# Editing a nanobody against a Thermodesulfobacterium protein

The target was a Thermodesulfobacterium protein annotated as a twin-arginine translocation pathway signal; the sequence used may represent one domain.

Target sequence: MFTRRFFLKTLGLVLANPVLSFGSLLSFPERTLKIYNLHTEEKVEATYWANGEYLGEGISLLFYIFRDYRKGEVYPIDVKLFDFLFLVSQMVNPKTSICLVSGYRSPETNEFLRKATSGVASKSLHTEGKAVDFFLEDTPLEDLLKAGLNLGLGGVGYYPGRFIHLDVGRPRFWTG

Starting nanobody: EVQLVESGGGLVQAGGSLRLSCVASGITLSSDILAWYRQPPGNERDWVATIIDDVTGYADSVKGRFTVSRDNAKNTLYLQMNSLEPEDTATYYCWDQEEKIWGQGTLVTVSS

Backbone model:
Amino acid sequence: MFTRRFFLKTLGLVLANPVLSFGSLLSFPERTLKIYNLHTEEKVEATYWANGEYLGEGISLLFYIFRDYRKGEVYPIDVKLFDFLFLVSQMVNPKTSICLVSGYRSPETNEFLRKATSGVASKSLHTEGKAVDFFLEDTPLEDLLKAGLNLGLGGVGYYPGRFIHLDVGRPRFWTG
Amino acid sequence: EVQLVESGGGLVQAGGSLRLSCVASGITLSSDILAWYRQPPGNERDWVATIIDDVTGYADSVKGRFTVSRDNAKNTLYLQMNSLEPEDTATYYCWDQEEKIWGQGTLVTVSS
Repeated sequence: MFTRRFFLKTLGLVLANPVLSFGSLLSFPERTLKIYNLHTEEKVEATYWANGEYLGEGISLLFYIFRDYRKGEVYPIDVKLFDFLFLVSQMVNPKTSICLVSGYRSPETNEFLRKATSGVASKSLHTEGKAVDFFLEDTPLEDLLKAGLNLGLGGVGYYPGRFIHLDVGRPRFWTG
Repeated sequence: EVQLVESGGGLVQAGGSLRLSCVASGITLSSDILAWYRQPPGNERDWVATIIDDVTGYADSVKGRFTVSRDNAKNTLYLQMNSLEPEDTATYYCWDQEEKIWGQGTLVTVSS
């Protein structure tokens, strides 16, 4: 069993938080995501990368838990999104599962949500399997936001008191 | 009255540098999420950079050339712009997330 690298957060002492980058992915012998889906109450612990390759079983588990739960529709998720989410989680050293708020949205679900809430875009990266809305019970949203912003691997949306959005589109920042 | 006032824009030749300032009054910036946006002529406002505490993030088009920073003693947000290109021509705005306010903007024109 491989020991996960630790990231320490200190109260203004000489120790600085380690900064991860996309290149840091190679330093992990395994990449595992622990996901709790808030809507279905399902839990998944999926090792989706090990020994230099993506693992089909882990990837399939993640596709399943990221599915459009309203339609029961599984859709391929861009594996770069899993890597982005993984790096964000490692930077904050979580003690709980990632609470998944939204993964894939079918076009039908996205249109429903767009009409029910005026803030949902008609062309959402959630409909392309390229976005995730999430939070961690043990971590302030601002810490997740800082991790996402620092990595610069895609879009980062800040929804105070609710969740963080990550996607693997062009790097960009907004608030909701 | 809460205000953000940008300054430091102007005309500069390609390859040049400018430093923009955003001075806040009526609020303290020290813990706020702060950002720079820009609006090129005839286009929509685009994100440029964000600073949260000591963490910064940048749009791909400016990464490595622009640096956002904050001076809490002066209650001022900065944008250092180096290696300017004609594509950087825009009105630059600062944004404070907690107050949900924009500054009035400062125009940057980069000539070839």

The target's site comprised a helical face (E142, L145, K146, L149, N150), strand residues Y158 and R172 to T175, and nearby loops. Numbering runs sequentially along each chain, without an antibody scheme.

The nanobody's CDR2 loop lay against the helix, its I33 in CDR1 met target Y158 and F173, and its Q97 in CDR3 reached target T175. From the framework, Y37 hydrogen-bonded to the backbone of target F173, while W47 covered target L149 and P171 to F173.

All structures and binding effects here were computed, and none has been tested experimentally. Each candidate was compared with the template, meaning the best design up to that point.

## G57->F

Binder G57, in CDR2, only grazed target L149. The edit to phenylalanine was predicted to weaken the interaction and was dropped. The ring reached target K146, L149 and N150, but the nanobody shifted, and its W47, T50 and D53 each lost a packing contact. Making room for the ring probably cost more than it returned.

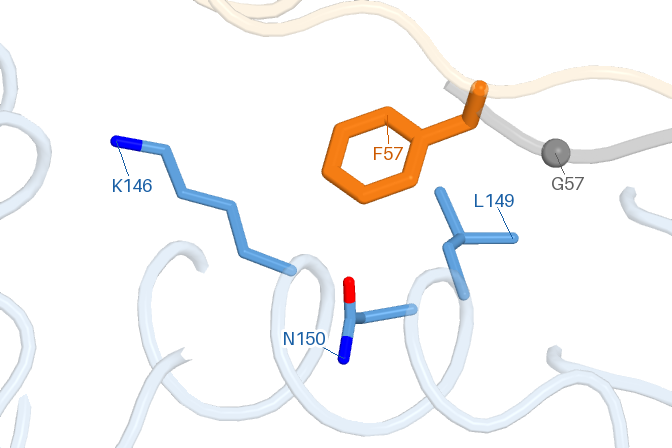
G57->F near K146, L149 and N150, with the old side chain gray, the new one orange and target residues blue. These views use one predicted model apiece and draw its polar contacts as dashes; only those that persist from model to model count as bonds in the text.

## T50->F, I52->M and G57->A

Three CDR2 residues changed together. T50 had rested on target L149 and F173, I52 on L145, K146 and L149, and G57 at the edge of L149. With these edits, the target was expected to be held far more weakly, so the template stayed. No reliable binding arrangement emerged. Crowding was plausible, though no single edit could be blamed.

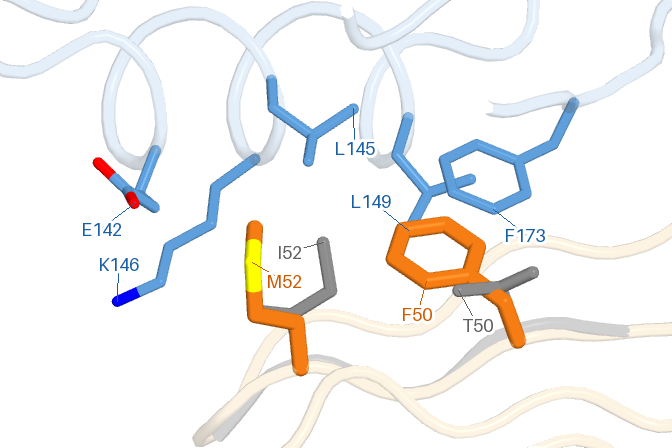
I52->M and T50->F, laid onto the template's pose, near target E142, L145, K146, L149 and F173.

## Q97->E

Binder Q97 touched target T175 and hydrogen-bonded to it. With glutamate there, modelled engagement intensified, and this candidate became the template. E97 lay against both T175 and Y158 of the target. That broader contact may have outweighed a newly close approach between two negative residues, binder D32 and target E142.

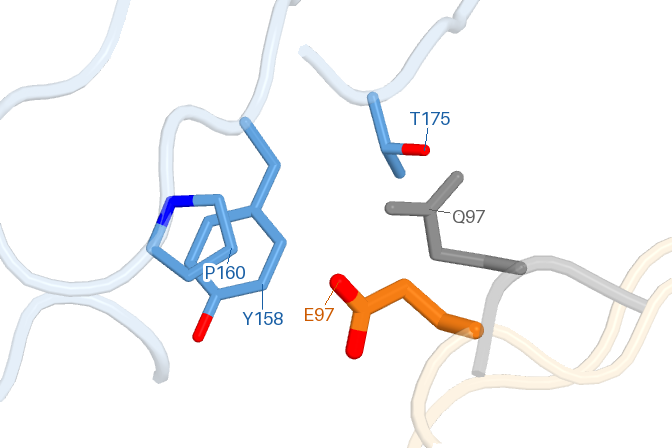
Q97->E beside target Y158, P160 and T175.

## G57->T

Threonine replaced binder G57, which had little contact with target L149. One would expect this candidate to bind far more weakly than the template, according to the models, and it was discarded. Its position on the target was uncertain. A side chain that branches next to the backbone may fit poorly here.

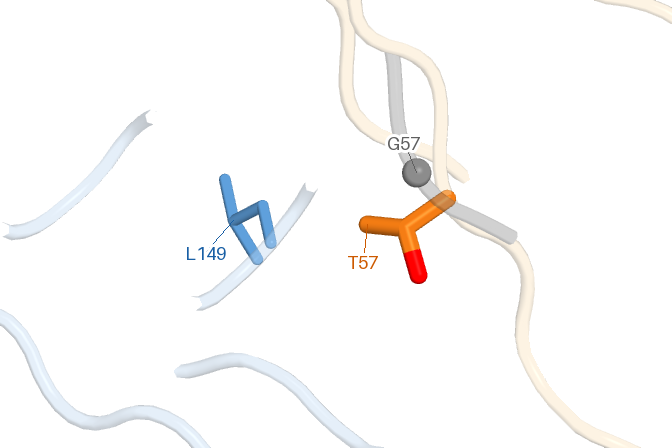
G57->T beside target L149.

## D32->N

Binder D32, in CDR1, formed a salt bridge with target K9 but also sat near the like-charged E142. The asparagine candidate was predicted to bind more favorably and became the template. N32 touched target E142 and hydrogen-bonded to it. Turning a repulsion into a hydrogen bond probably repaid the loss of both the K9 bridge and binder D53's packing against target K146.

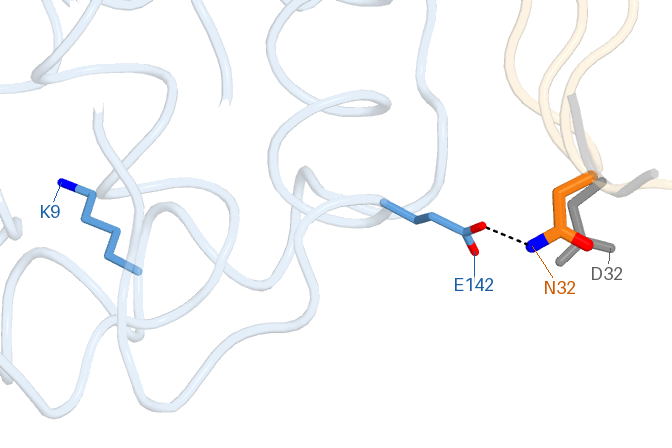
D32->N with target K9 and E142.

## V55->F

Binder V55, in CDR2, leaned on target K146 and N150. Phenylalanine was predicted to leave the interaction about the same, so the template kept valine. The ring added target L149, but binder I52 lost that residue, and binder I33 lost target L145 and F173. The gain and losses seemed to cancel.

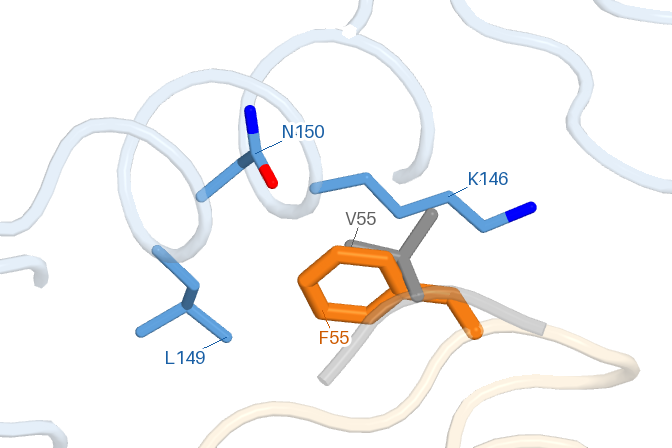
V55->F near target K146, L149 and N150.

## D53->P

Binder D53 made a salt bridge with target K146. Were proline adopted, the predicted hold on the target would be far weaker, and the edit was rejected. The complex could not be modelled with confidence. Proline removes the charge and restricts the backbone, so it may have distorted the CDR2 turn.

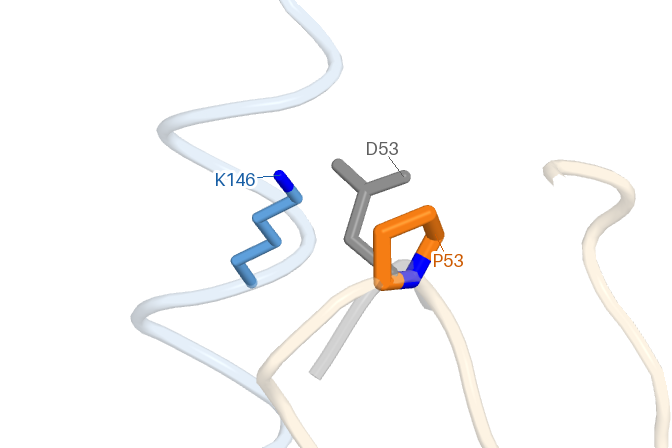
D53->P beside target K146.

## E97->N

In this template, binder E97 contacted target Y158 and T175, with a hydrogen bond to the latter. Computed engagement faded with asparagine, so glutamate stayed. N97 kept the bond but missed Y158. Binder I33 also lost target L145 and F173, although D53 regained its packing against K146. Since glutamine had missed Y158 too, glutamate's combination of length and charge may suit this spot.

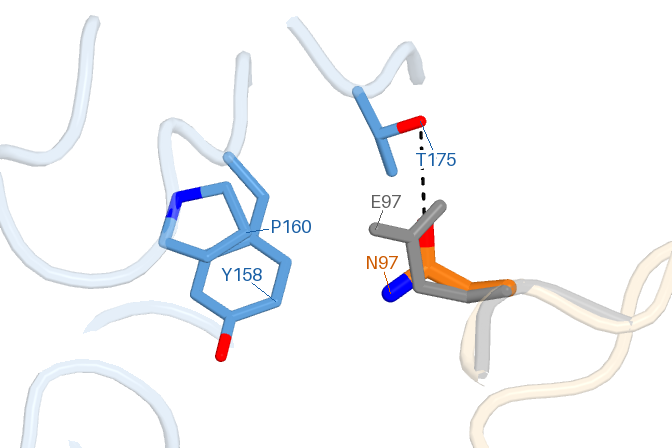
E97->N beside target Y158, P160 and T175.

## V55->F, G57->A and E98->K

Binder V55 touched target K146 and N150, G57 skimmed L149, and E98 in CDR3 had no lasting target contact. This candidate was expected to bind more tightly than the template, and all three edits were carried forward.

F55 kept valine's partners and, along with A57, pressed on target L149, while K98 found no steady partner. Binder I33 gained target E142, and binder W95 hydrogen-bonded to T175. In exchange, I33 lost target L145, I52 lost L149, and D53 lost its bridge to K146. Because V55->F alone had been neutral, the benefit probably required at least one of the other edits.

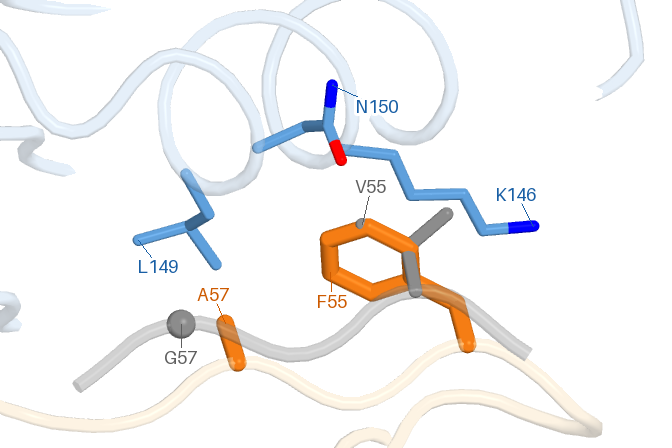
V55->F and G57->A near target K146, L149 and N150.

## I33->R

Binder I33 sat against target E142, Y158 and F173. The arginine candidate was computed to bind far less favorably and was set aside. No dependable placement was found. Although target E142 offered an opposite charge, arginine was probably too long and polar for the space beside the two aromatic rings.

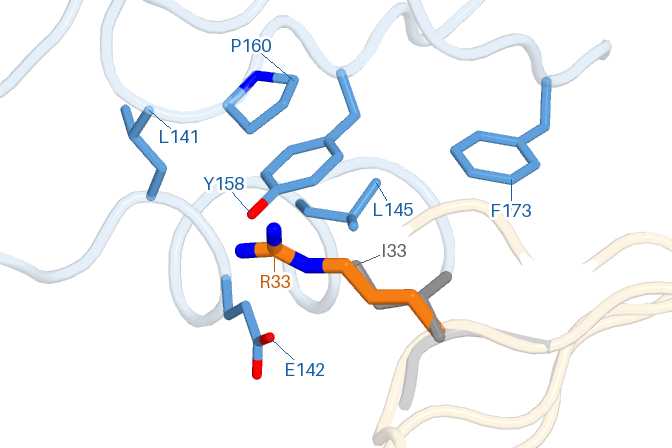
I33->R, laid onto the template's pose, among target residues including E142, L145, Y158 and F173.

## S31->A, I33->L and A57->T

Binder S31 had no regular partner, I33 met target E142, Y158 and F173, and A57 met L149. Together, the edits were predicted to weaken the interaction greatly, and none was kept. The models settled on no clear arrangement. Threonine at binder position 57 was a suspect, having fared badly alone, but the other edits could have contributed.

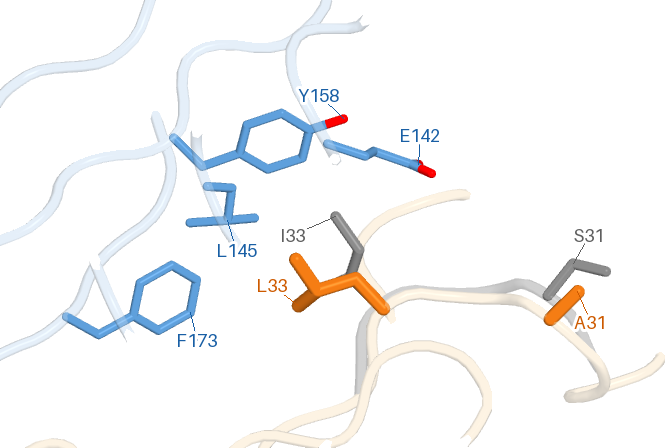
I33->L and S31->A with target E142, L145, Y158 and F173.

## I52->Y

Binder I52 rested on target L145 and K146. With tyrosine in its place, the modelled hold was far weaker, so isoleucine remained. Y52 touched target E142 and K146 but not L145, and binder I33 lost E142. The larger, more polar ring seemed to give up a snug hydrophobic contact while disturbing its neighbor.

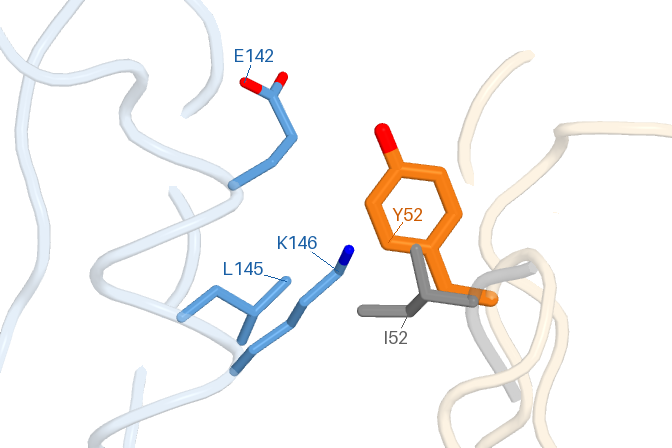
I52->Y near target E142, L145 and K146.

## I33->L, F55->L and K100->G

Binder I33 contacted target E142, Y158 and F173, F55 covered K146, L149 and N150, and K100 in CDR3 just brushed P160 and G176. Predicted engagement fell sharply, and the template was retained.

L33 lost target E142, L55 lost L149, and G100 made no steady contact. Binder D53 recovered its salt bridge, but W95's hydrogen bond and E97's packing at target T175 disappeared. The interface appeared to loosen in several places, with each edit's share unknown.

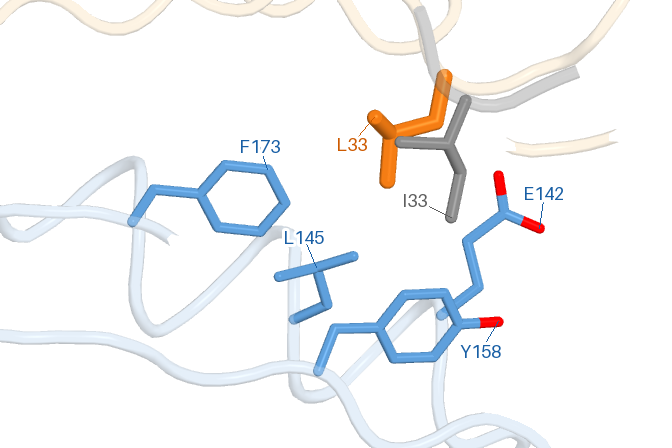
I33->L among target E142, L145, Y158 and F173.

## K100->I

Here binder K100, lightly touching target P160 and G176, changed alone. The isoleucine candidate was expected to bind far more weakly and was not adopted. I100 had no lasting target contact, and binder W95 lost its hydrogen bond to target T175, as it had in the glycine-containing candidate. Lysine may help position CDR3, though the contacts hardly explained so large a drop.

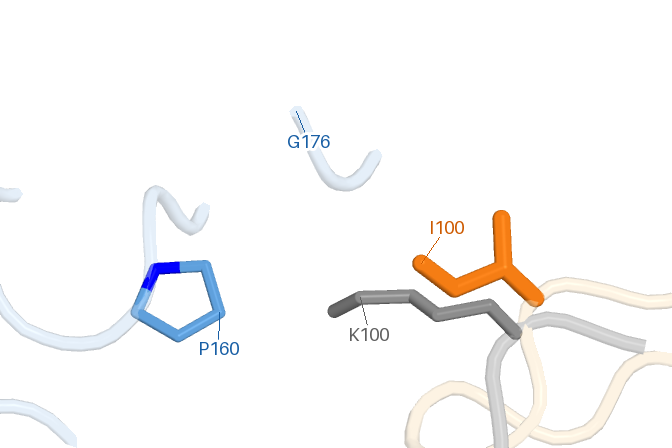
K100->I near target P160 and G176.

## I33->D, A57->F and W95->E

Binder I33 lay against target E142, Y158 and F173, A57 touched L149, and W95 hydrogen-bonded to T175. This candidate was predicted to bind far less favorably, leaving the template unchanged. No trustworthy complex emerged. An acid near target E142, bulk beside L149 and the loss of tryptophan were all possible causes that could not be separated.

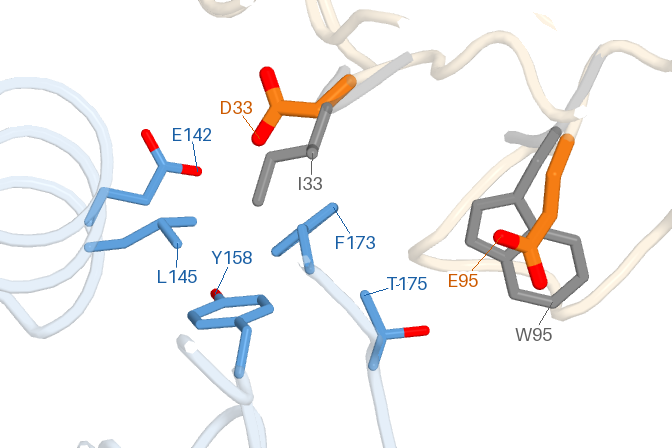
I33->D and W95->E, laid onto the template's pose, with target E142, L145, Y158, F173 and T175.

## The resulting design

The best design carried D32->N, V55->F, G57->A, Q97->E and E98->K. It was predicted to bind far better than the starting nanobody, and its interface was modelled with confidence.

Final sequence: EVQLVESGGGLVQAGGSLRLSCVASGITLSSNILAWYRQPPGNERDWVATIIDDFTAYADSVKGRFTVSRDNAKNTLYLQMNSLEPEDTATYYCWDEKEKIWGQGTLVTVSS

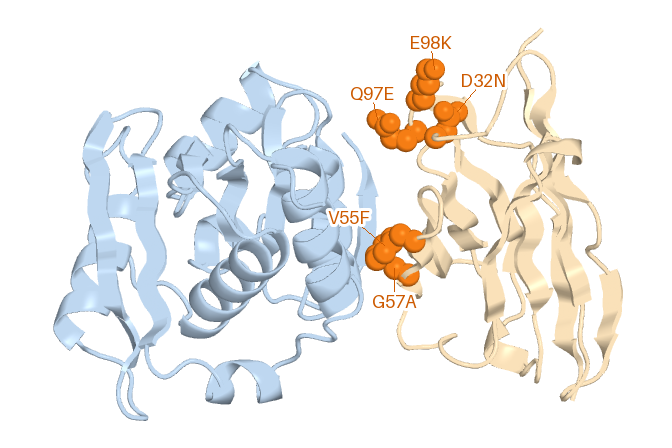
The whole final complex, with the target pale blue, the binder pale orange and side chains that differ from the start as orange spheres.

## What this target wants from a binder

The predictions favored a largely hydrophobic surface over target L145, L149, Y158 and F173. On the binder, that meant isoleucines at 33 and 52, aromatic W47, compact T50 and a small residue at 57. Phenylalanine fitted at 55 but brought no gain alone.

Around this patch, they favored a neutral hydrogen-bonding residue at binder 32, facing target E142, and glutamate at 97, spanning target Y158 and T175. The best model also had hydrogen bonds from binder Y37 to the target's F173 backbone and from W95 to T175, plus a salt bridge from binder D46 to target R170.

The predictions argued against arginine at binder 33, tyrosine at 52, proline at 53, threonine or phenylalanine at 57, and asparagine at 97. They also favored keeping binder K100, despite its slight contact with the target.